# Side-chain swaps in a nanobody designed against YhhX

The starting design was a 123-residue nanobody, modelled with all three CDR loops and part of its framework against the putative bacterial oxidoreductase YhhX. The target sequence may represent a single domain of that protein.

Target sequence: MLTIAYIGNGKSANRYHLPFSLKLKDKIKVKTIYSRTKTTAWKRIEGVHYTTDINDIYNDPEIQLVVVSTPSSLHFQIGKAVLEHGKNALIEKPFTETYQEAKELFDLAKSKGLLVQCYQNRRYNSDF

Starting nanobody: QVQLQESGGGLVQAGGSLRLSCTASGRTFLILYMGWFRQAPGKDREFVAAISWITGSTDNAGSVKGRFTISRDNAKNTVYLQMNSLKPEDTAVYYCAAVSLSEDDASELIEYWGQGTQVTVSS

A model of the two together, with the target as the first chain:
Amino acid sequence: MLTIAYIGNGKSANRYHLPFSLKLKDKIKVKTIYSRTKTTAWKRIEGVHYTTDINDIYNDPEIQLVVVSTPSSLHFQIGKAVLEHGKNALIEKPFTETYQEAKELFDLAKSKGLLVQCYQNRRYNSDF
Amino acid sequence: QVQLQESGGGLVQAGGSLRLSCTASGRTFLILYMGWFRQAPGKDREFVAAISWITGSTDNAGSVKGRFTISRDNAKNTVYLQMNSLKPEDTAVYYCAAVSLSEDDASELIEYWGQGTQVTVSS
Repeated sequence: MLTIAYIGNGKSANRYHLPFSLKLKDKIKVKTIYSRTKTTAWKRIEGVHYTTDINDIYNDPEIQLVVVSTPSSLHFQIGKAVLEHGKNALIEKPFTETYQEAKELFDLAKSKGLLVQCYQNRRYNSDF
Repeated sequence: QVQLQESGGGLVQAGGSLRLSCTASGRTFLILYMGWFRQAPGKDREFVAAISWITGSTDNAGSVKGRFTISRDNAKNTVYLQMNSLKPEDTAVYYCAAVSLSEDDASELIEYWGQGTQVTVSS
């Protein structure tokens, strides 16, 4: 089971309608979505825990991968905390504010046998 | 996108071994799982094995359990299928597949498929 949590702007449910994804329906789980303030999402995912307490993610040993989509000024701080709690991280572009911050995250992940990677929301790519 | 390139297929006698490889290229950083499916003539495509890119956990179809081993090399963006004790019923086109997060919406899944590699097991 790959158990995923979101810190920031998590979106609606996973879609398991493709042949490989359907085979994986019992092996991929979105468990927890954190947001700084309580929001009413009309498309909430059934069975997902929505929280305003980030420690519901950090302290949950089942969570293995955290997707970070907060404002970029928080990426280093949150990414570091995710890795320090033994979890893999995917961090929305821009990865960190400085090269030294990025190097520190990659070195930390390597030292713990964890994965950290940057990703970009496609909507920004279409604007350029 | 992600491109998947299989290799290692061929003709082998029953009881023999083959090792398939699948290398991912392109925007591979969001891959969650890689795996293998196969399709024999006149049959539906069937699951063979999968490995989590993140944790390394594996899952094998019952029909190949104990004979096939899936593994990964994250540094090379490559997954392997070691096929031992091959039987004529293992004859099929073997497809590499990957499941990734979407770059547009990190909560969505995208699938990628390779072109397939022929494995033929003669009696």

Residues are numbered sequentially along each chain, not by an antibody scheme. In CDR1, Phe29 and Leu30 lay against the target's Tyr119, while Leu32 and Tyr33 met its Leu2. From CDR2, Ile54 also reached that leucine, and Asp59 formed a salt bridge with target Lys27. CDR3 stretched across the target's Tyr6, Lys11, Arg15 and Tyr16, and joined framework Phe37 around target Phe20.

All structures and outcomes here were computed rather than measured, with binding predicted from how a model scored the interface.

Trial 1. L30G in CDR1 and S107A in CDR3 together left the score about level. Glycine gave up most of the leucine's contact with target Leu90 and Tyr119. Ala107 rested against target Ser12, whereas the serine had met Lys11 and made a backbone hydrogen bond to Tyr6. New contacts elsewhere, including binder Leu101 with target Tyr119, may have offset the losses. Neither swap was kept.

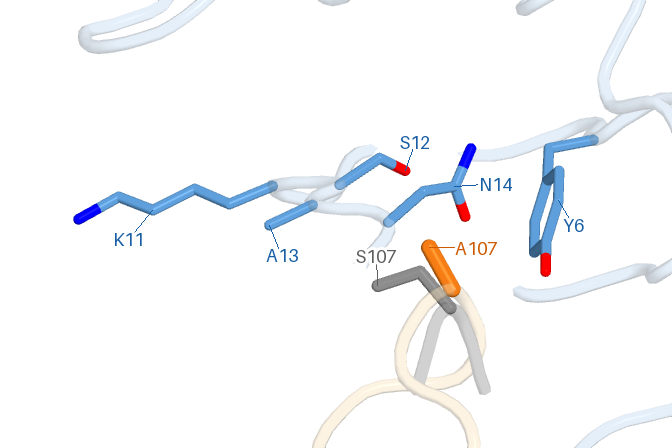
S107A beside target Tyr6, Lys11 and Ser12, with the old side chain in gray, the new one in orange and target residues in blue. Only one of the repeated predictions is pictured each time, with dashes for its possible hydrogen bonds; the text counts only contacts that most of the models share.

Trial 2. Two CDR3 swaps, D104S and S107T, had a neutral predicted effect. Thr107 touched target Tyr6 and Ser12 and hydrogen-bonded to the latter's backbone. Ser104, however, lost the aspartate's contact with target Arg122, and neighboring binder Glu103 lost its backbone hydrogen bond there. Gains and losses apparently balanced, and the starting design remained the running best.

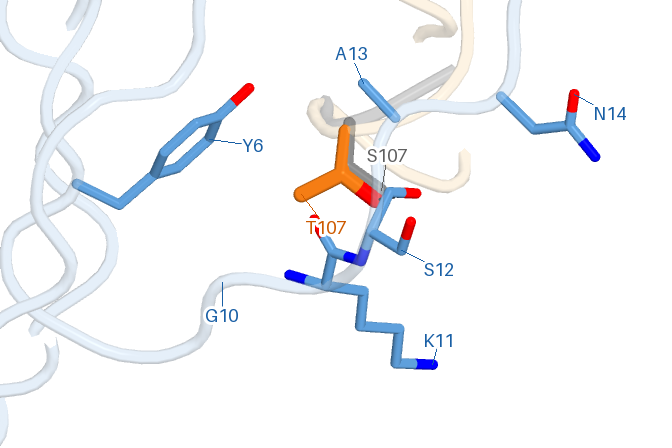
S107T near target Tyr6, Lys11 and Ser12.

Trial 3. With L30Y alone, the nanobody underperformed in silico. The leucine had fitted against target Leu90 and Tyr119, where a larger, more rigid ring may have been hard to accommodate. The variant could not be placed reliably, so that remained conjecture, and the swap was dropped.

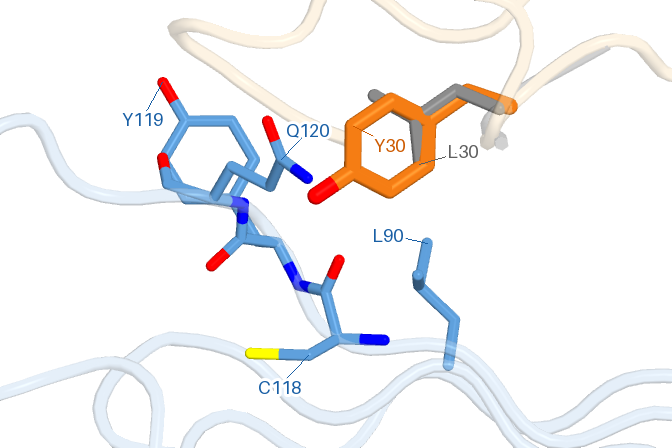
L30Y with target Leu90 and Tyr119.

Trial 4. G35Q in CDR1, paired with A97G in CDR3, was inferior by the score. Both small residues had faced target Phe20, the alanine in direct contact and the glycine only grazing it. The model found no dependable arrangement for the variant, and the effect of adding bulk at one position could not be separated from that of removing it at the other. Both were discarded.

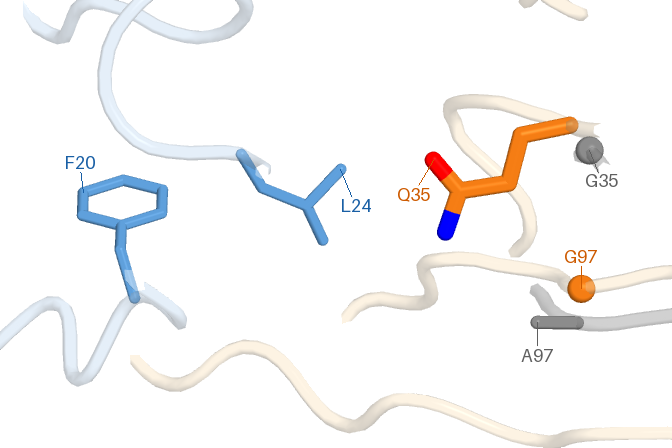
G35Q and A97G with target Phe20 and Leu24.

Trial 5. With A97Y, the modelled interface improved. Where alanine had touched target Phe20, tyrosine lay along Lys23 and Leu24 and hydrogen-bonded to the Lys23 backbone. Its ring probably offered a broad surface for the leucine and the lysine's hydrocarbon stem. The surroundings adjusted too: framework Phe37 and Phe47 both moved onto target Leu24, and binder Tyr33 gained a hydrogen bond to the backbone of target Leu2. This became the running best.

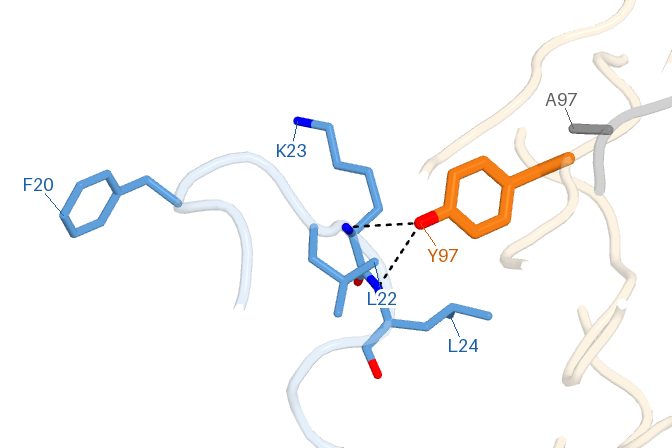
A97Y among target Phe20, Lys23 and Leu24.

Trial 6. The predicted effect of Y33D in CDR1 was strongly negative. Tyr33 had contacted target Leu2, Leu24, Lys27 and Ile28 while hydrogen-bonding to the backbones of Leu2 and Lys27. A short, charged aspartate would be expected to fill this largely nonpolar site poorly and to be costly to bury, although no trustworthy structure emerged to confirm it. Tyrosine stayed.

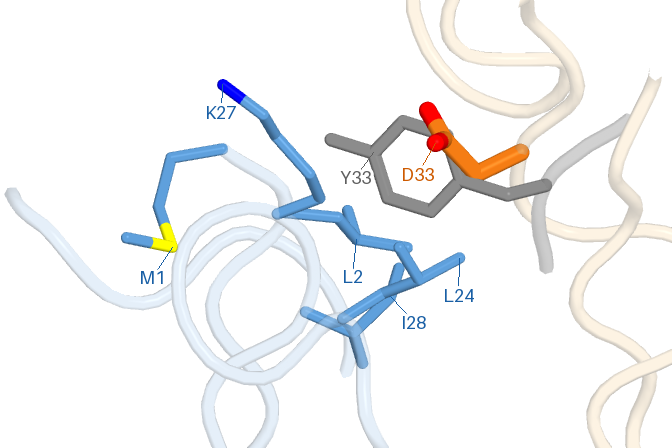
Y33D with target Leu2, Leu24, Lys27 and Ile28.

Trial 7. V99Y and S107V, both in CDR3, underperformed by a wide margin in silico. Val99 had nestled among target Leu22, Leu24 and Ile28, and Ser107 had met Tyr16 and shared a backbone hydrogen bond with His17. Tyrosine might have crowded the valine's site, but with two swaps and an uncertain placement, the cause was unresolved. Neither was retained.

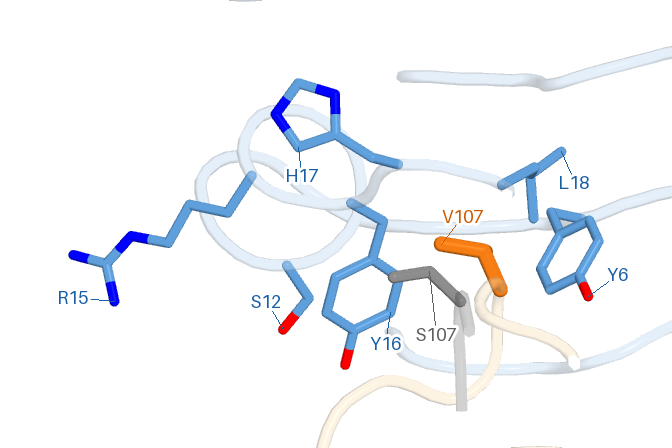
S107V near target Tyr6, Tyr16 and His17.

Trial 8. Combining F29G in CDR1 with S107Y in CDR3 gave a design superior by the score. Gly29 surrendered the phenylalanine's contact with target Tyr119. Tyr107 lost the serine's backbone bond to target His17 but spread across Tyr6, Ser12, Ala13 and Tyr16. Placing a ring against two target tyrosines plausibly helped, though neither swap was tested alone. Both joined A97Y in the running best.

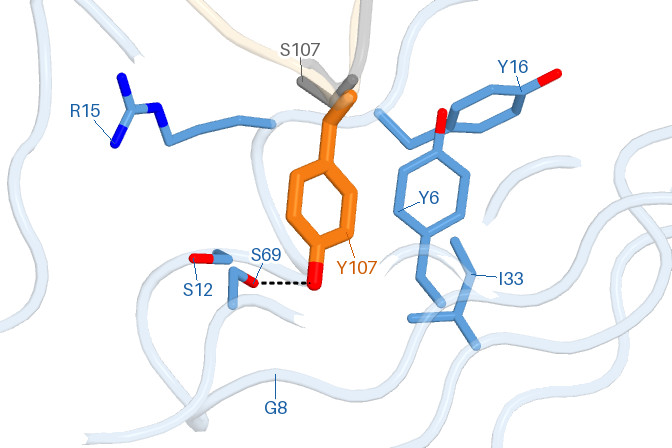
S107Y with target Tyr6, Ser12 and Tyr16.

Trial 9. Y33Q together with V99L made the modelled interface deteriorate sharply. The original residues had shared target Leu24 and Ile28, so both swaps altered one hydrophobic patch. Glutamine can form hydrogen bonds but lacks tyrosine's flat aromatic face, a possible explanation that the poorly defined complex could not settle. The pair was set aside.

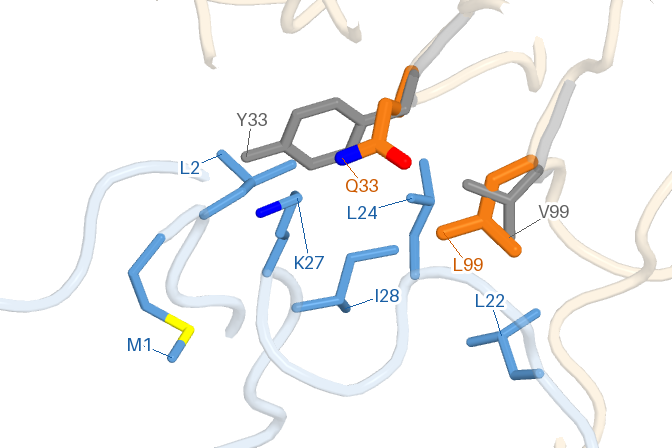
Y33Q and V99L, laid onto the earlier design's pose, with target Leu2, Leu22, Leu24 and Ile28.

Trial 10. The variant carrying Y33E and the CDR3 swap L101I was far inferior by the score. Of the tyrosine's four target partners, glutamate kept only Ile28, and the hydrogen bond to the Lys27 backbone vanished. Ile101 merely brushed target Val67, which leucine had contacted, and binder Asp59 no longer lay against Lys27. The result echoed Y33D, although L101I may have contributed. The running best was unchanged.

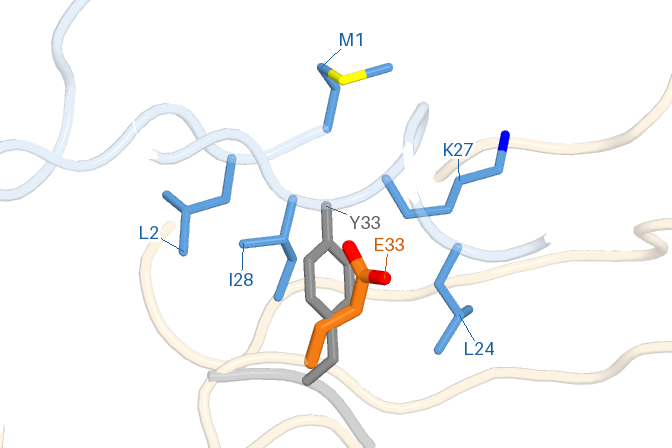
Y33E beside target Leu2, Lys27 and Ile28.

Trial 11. For D105N and Y107G in CDR3, the predicted effect was negative. Neutral asparagine lost the aspartate's salt bridge to target Arg15. Glycine offered only a backbone hydrogen bond to target Tyr6 in place of the ring's broad contact. Either loss could have accounted for the decline, and neither swap went forward.

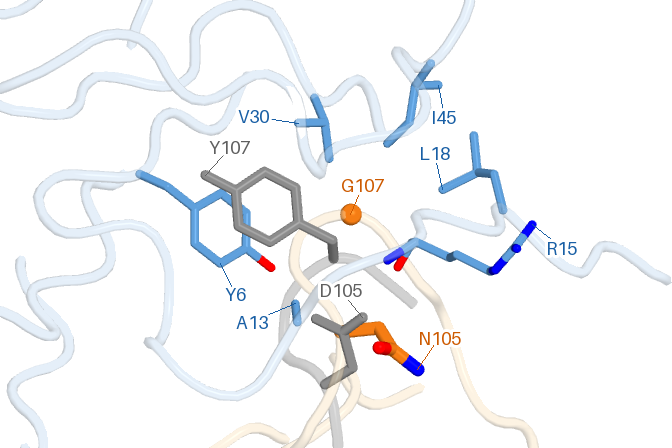
Y107G and D105N, with the old binder laid onto the new pose, near target Tyr6, Ala13 and Arg15.

Trial 12. V99L on its own performed about as well in silico as the running best. Leucine held on to target Ile28 but not Leu22 or Leu24, so its extra carbon brought no evident benefit, and valine stayed. This tolerance pointed to Y33Q as the likelier cause of the decline in trial 9.

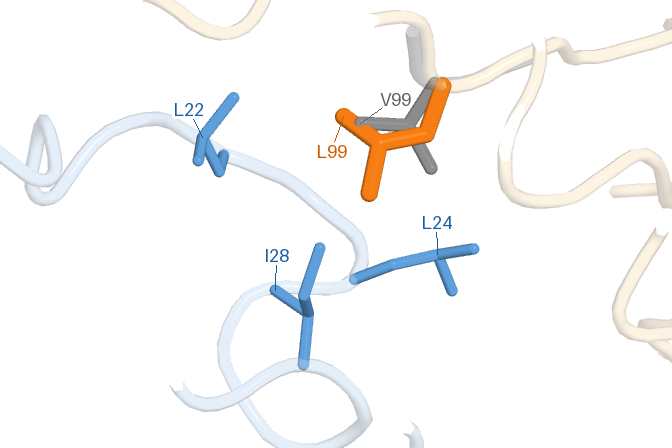
V99L with target Leu22, Leu24 and Ile28.

Trial 13. The CDR3 pair D104N and L109F outperformed the running best in silico. Position 104 kept its hydrogen bond to target Arg123, a link between backbones that either residue could supply. Leu109 had contacted only target Leu18, whereas phenylalanine also reached Ile4, Tyr16, Leu22, Ile28 and Val30. Filling that hydrophobic pocket seemed the likelier source of the gain, though the pairing left this unproven. Both swaps were carried forward.

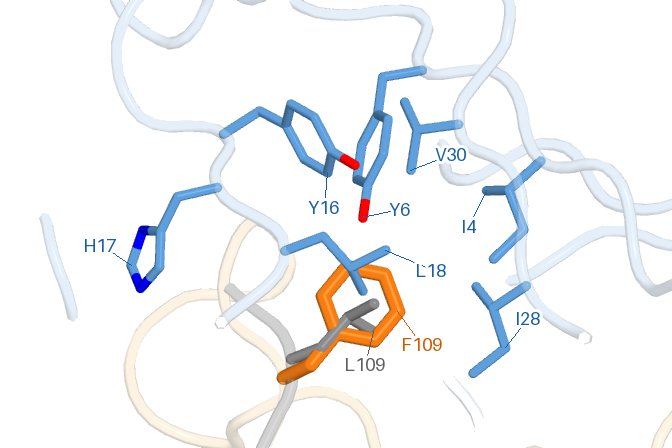
L109F among target Ile4, Tyr16, Leu18, Ile28 and Val30.

Trial 14. After F109V, the modelled interface deteriorated greatly. Valine retained target Leu18 and Leu22 and made a backbone hydrogen bond with His17, but fell short of Ile4, Tyr16, Ile28 and Val30. Since Asn104 was still present, this single swap supported the importance of the ring: the pocket apparently needed reach as well as hydrophobicity. Phe109 was retained.

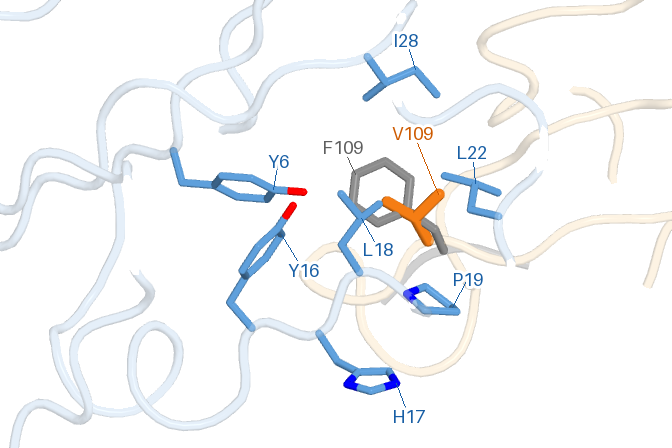
F109V with target Tyr16, His17, Leu18 and Leu22.

Trial 15. L32A in CDR1 had a large negative predicted effect. Leucine had leaned against target Leu2, which alanine's methyl group scarcely reached. One weakened contact did not fully explain so large a change, though Leu32 may have helped shield the neighboring hydrophobic patch from water. The swap was rejected.

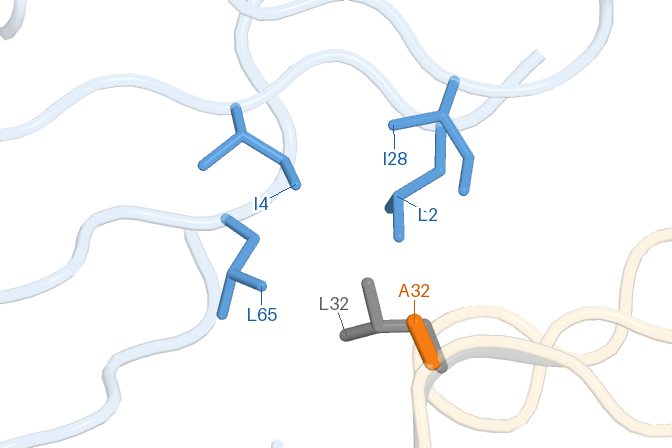
L32A near target Leu2, Ile4, Ile28 and Leu65.

Trial 16. Y33N with Y107E proved greatly inferior by the score. The nanobody adopted a different pose, in which Asn33 contacted only target Leu2, and Glu107 lay against Phe20 instead of Tyr6, Ser12, Arg15 and Tyr16. Removing two aromatic anchors probably left too little to hold the earlier orientation. Both tyrosines stayed in the running best.

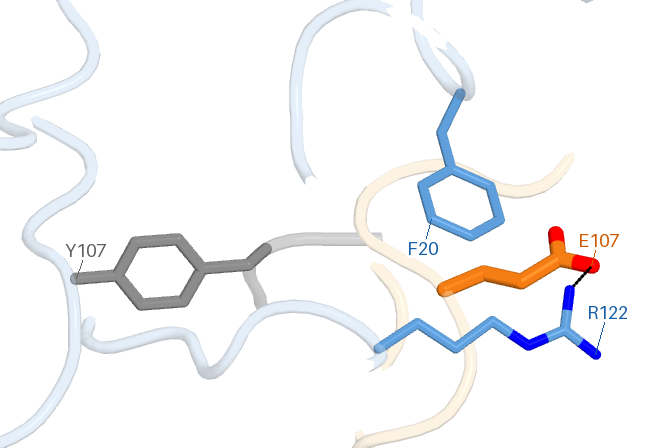
Y107E, with the old binder laid onto the new pose, alongside target Phe20 and Arg122.

Trial 17. With Y97R, the design underperformed heavily in silico. Arginine formed a salt bridge with target Asp26 but abandoned the tyrosine's contacts with Lys23 and Leu24. Binder Tyr33 also lost its hold on target Leu2 and Leu24. The new charge pair apparently could not repay the disruption across this patch, and the swap was not kept.

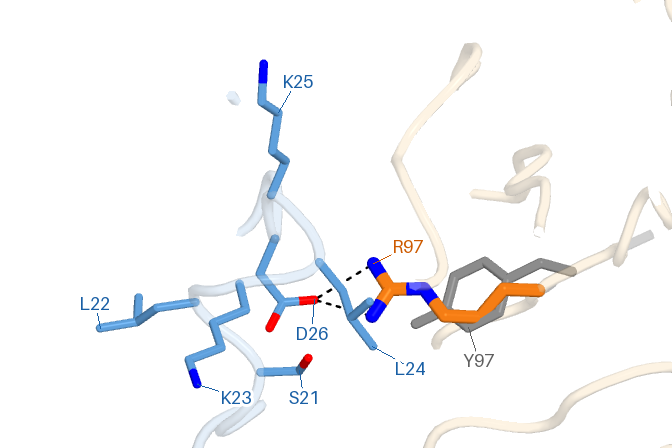
Y97R with target Lys23, Leu24 and Asp26.

Trial 18. When Y33K was combined with Y107D, the predicted effect was strongly negative. Charged side chains replaced both the ring beside target Leu2 and Ile28 and the ring against target Tyr6 and Tyr16. The model could not position this variant with any certainty, so lost aromatic contact was only a plausible explanation. Neither swap was adopted.

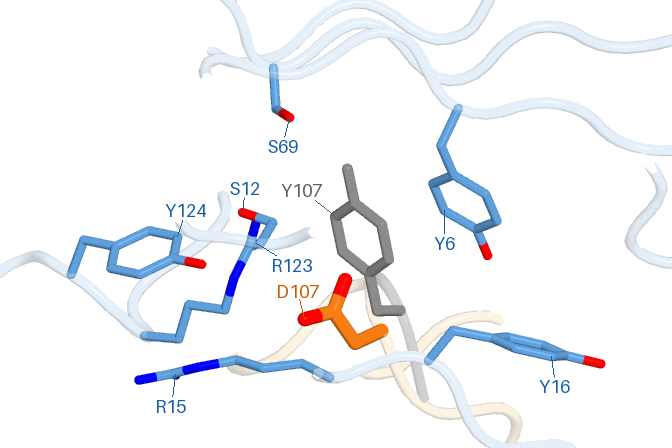
Y107D, laid onto the earlier design's pose, with target Tyr6, Ser12, Arg15 and Tyr16.

The best design overall came from trial 13 and carried F29G, A97Y, D104N, S107Y and L109F. It was far superior to the start by the score, and its interface was predicted with confidence.

Final nanobody: QVQLQESGGGLVQAGGSLRLSCTASGRTGLILYMGWFRQAPGKDREFVAAISWITGSTDNAGSVKGRFTISRDNAKNTVYLQMNSLKPEDTAVYYCYAVSLSENDAYEFIEYWGQGTQVTVSS

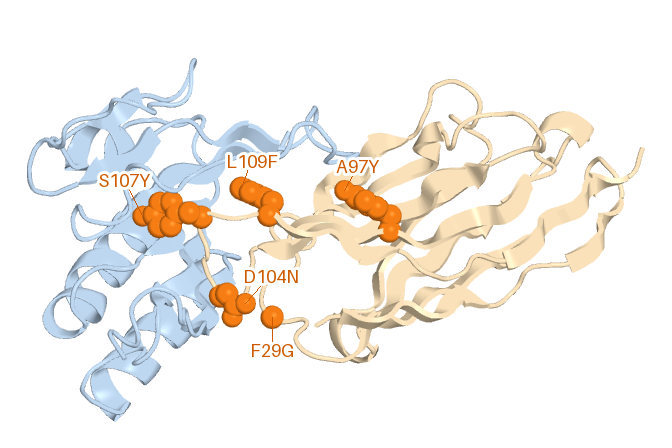
The whole final complex, with the target in pale blue, the binder in pale orange and side chains that differ from the start as orange spheres.

Against this target, the predictions favored aromatic side chains on a largely hydrophobic surface. Single swaps gave the clearest support to binder Tyr33, combining nonpolar contact with hydrogen bonds to the backbones of target Leu2 and Lys27; Tyr97, along target Lys23 and Leu24; and Phe109, in the pocket lined by target Ile4, Leu18, Ile28 and Val30. Binder Tyr107, against target Tyr6 and Tyr16, also appeared useful, though it was only ever changed alongside another residue.

Around those rings, the model preferred aliphatic binder residues: leucine over alanine at 32, leucine over tyrosine at 30, and either valine or leucine at 99. The changes it disfavored were shrinking Leu32 or Phe109 and trading the interface tyrosines for charged or small polar residues, even when that created a new salt bridge.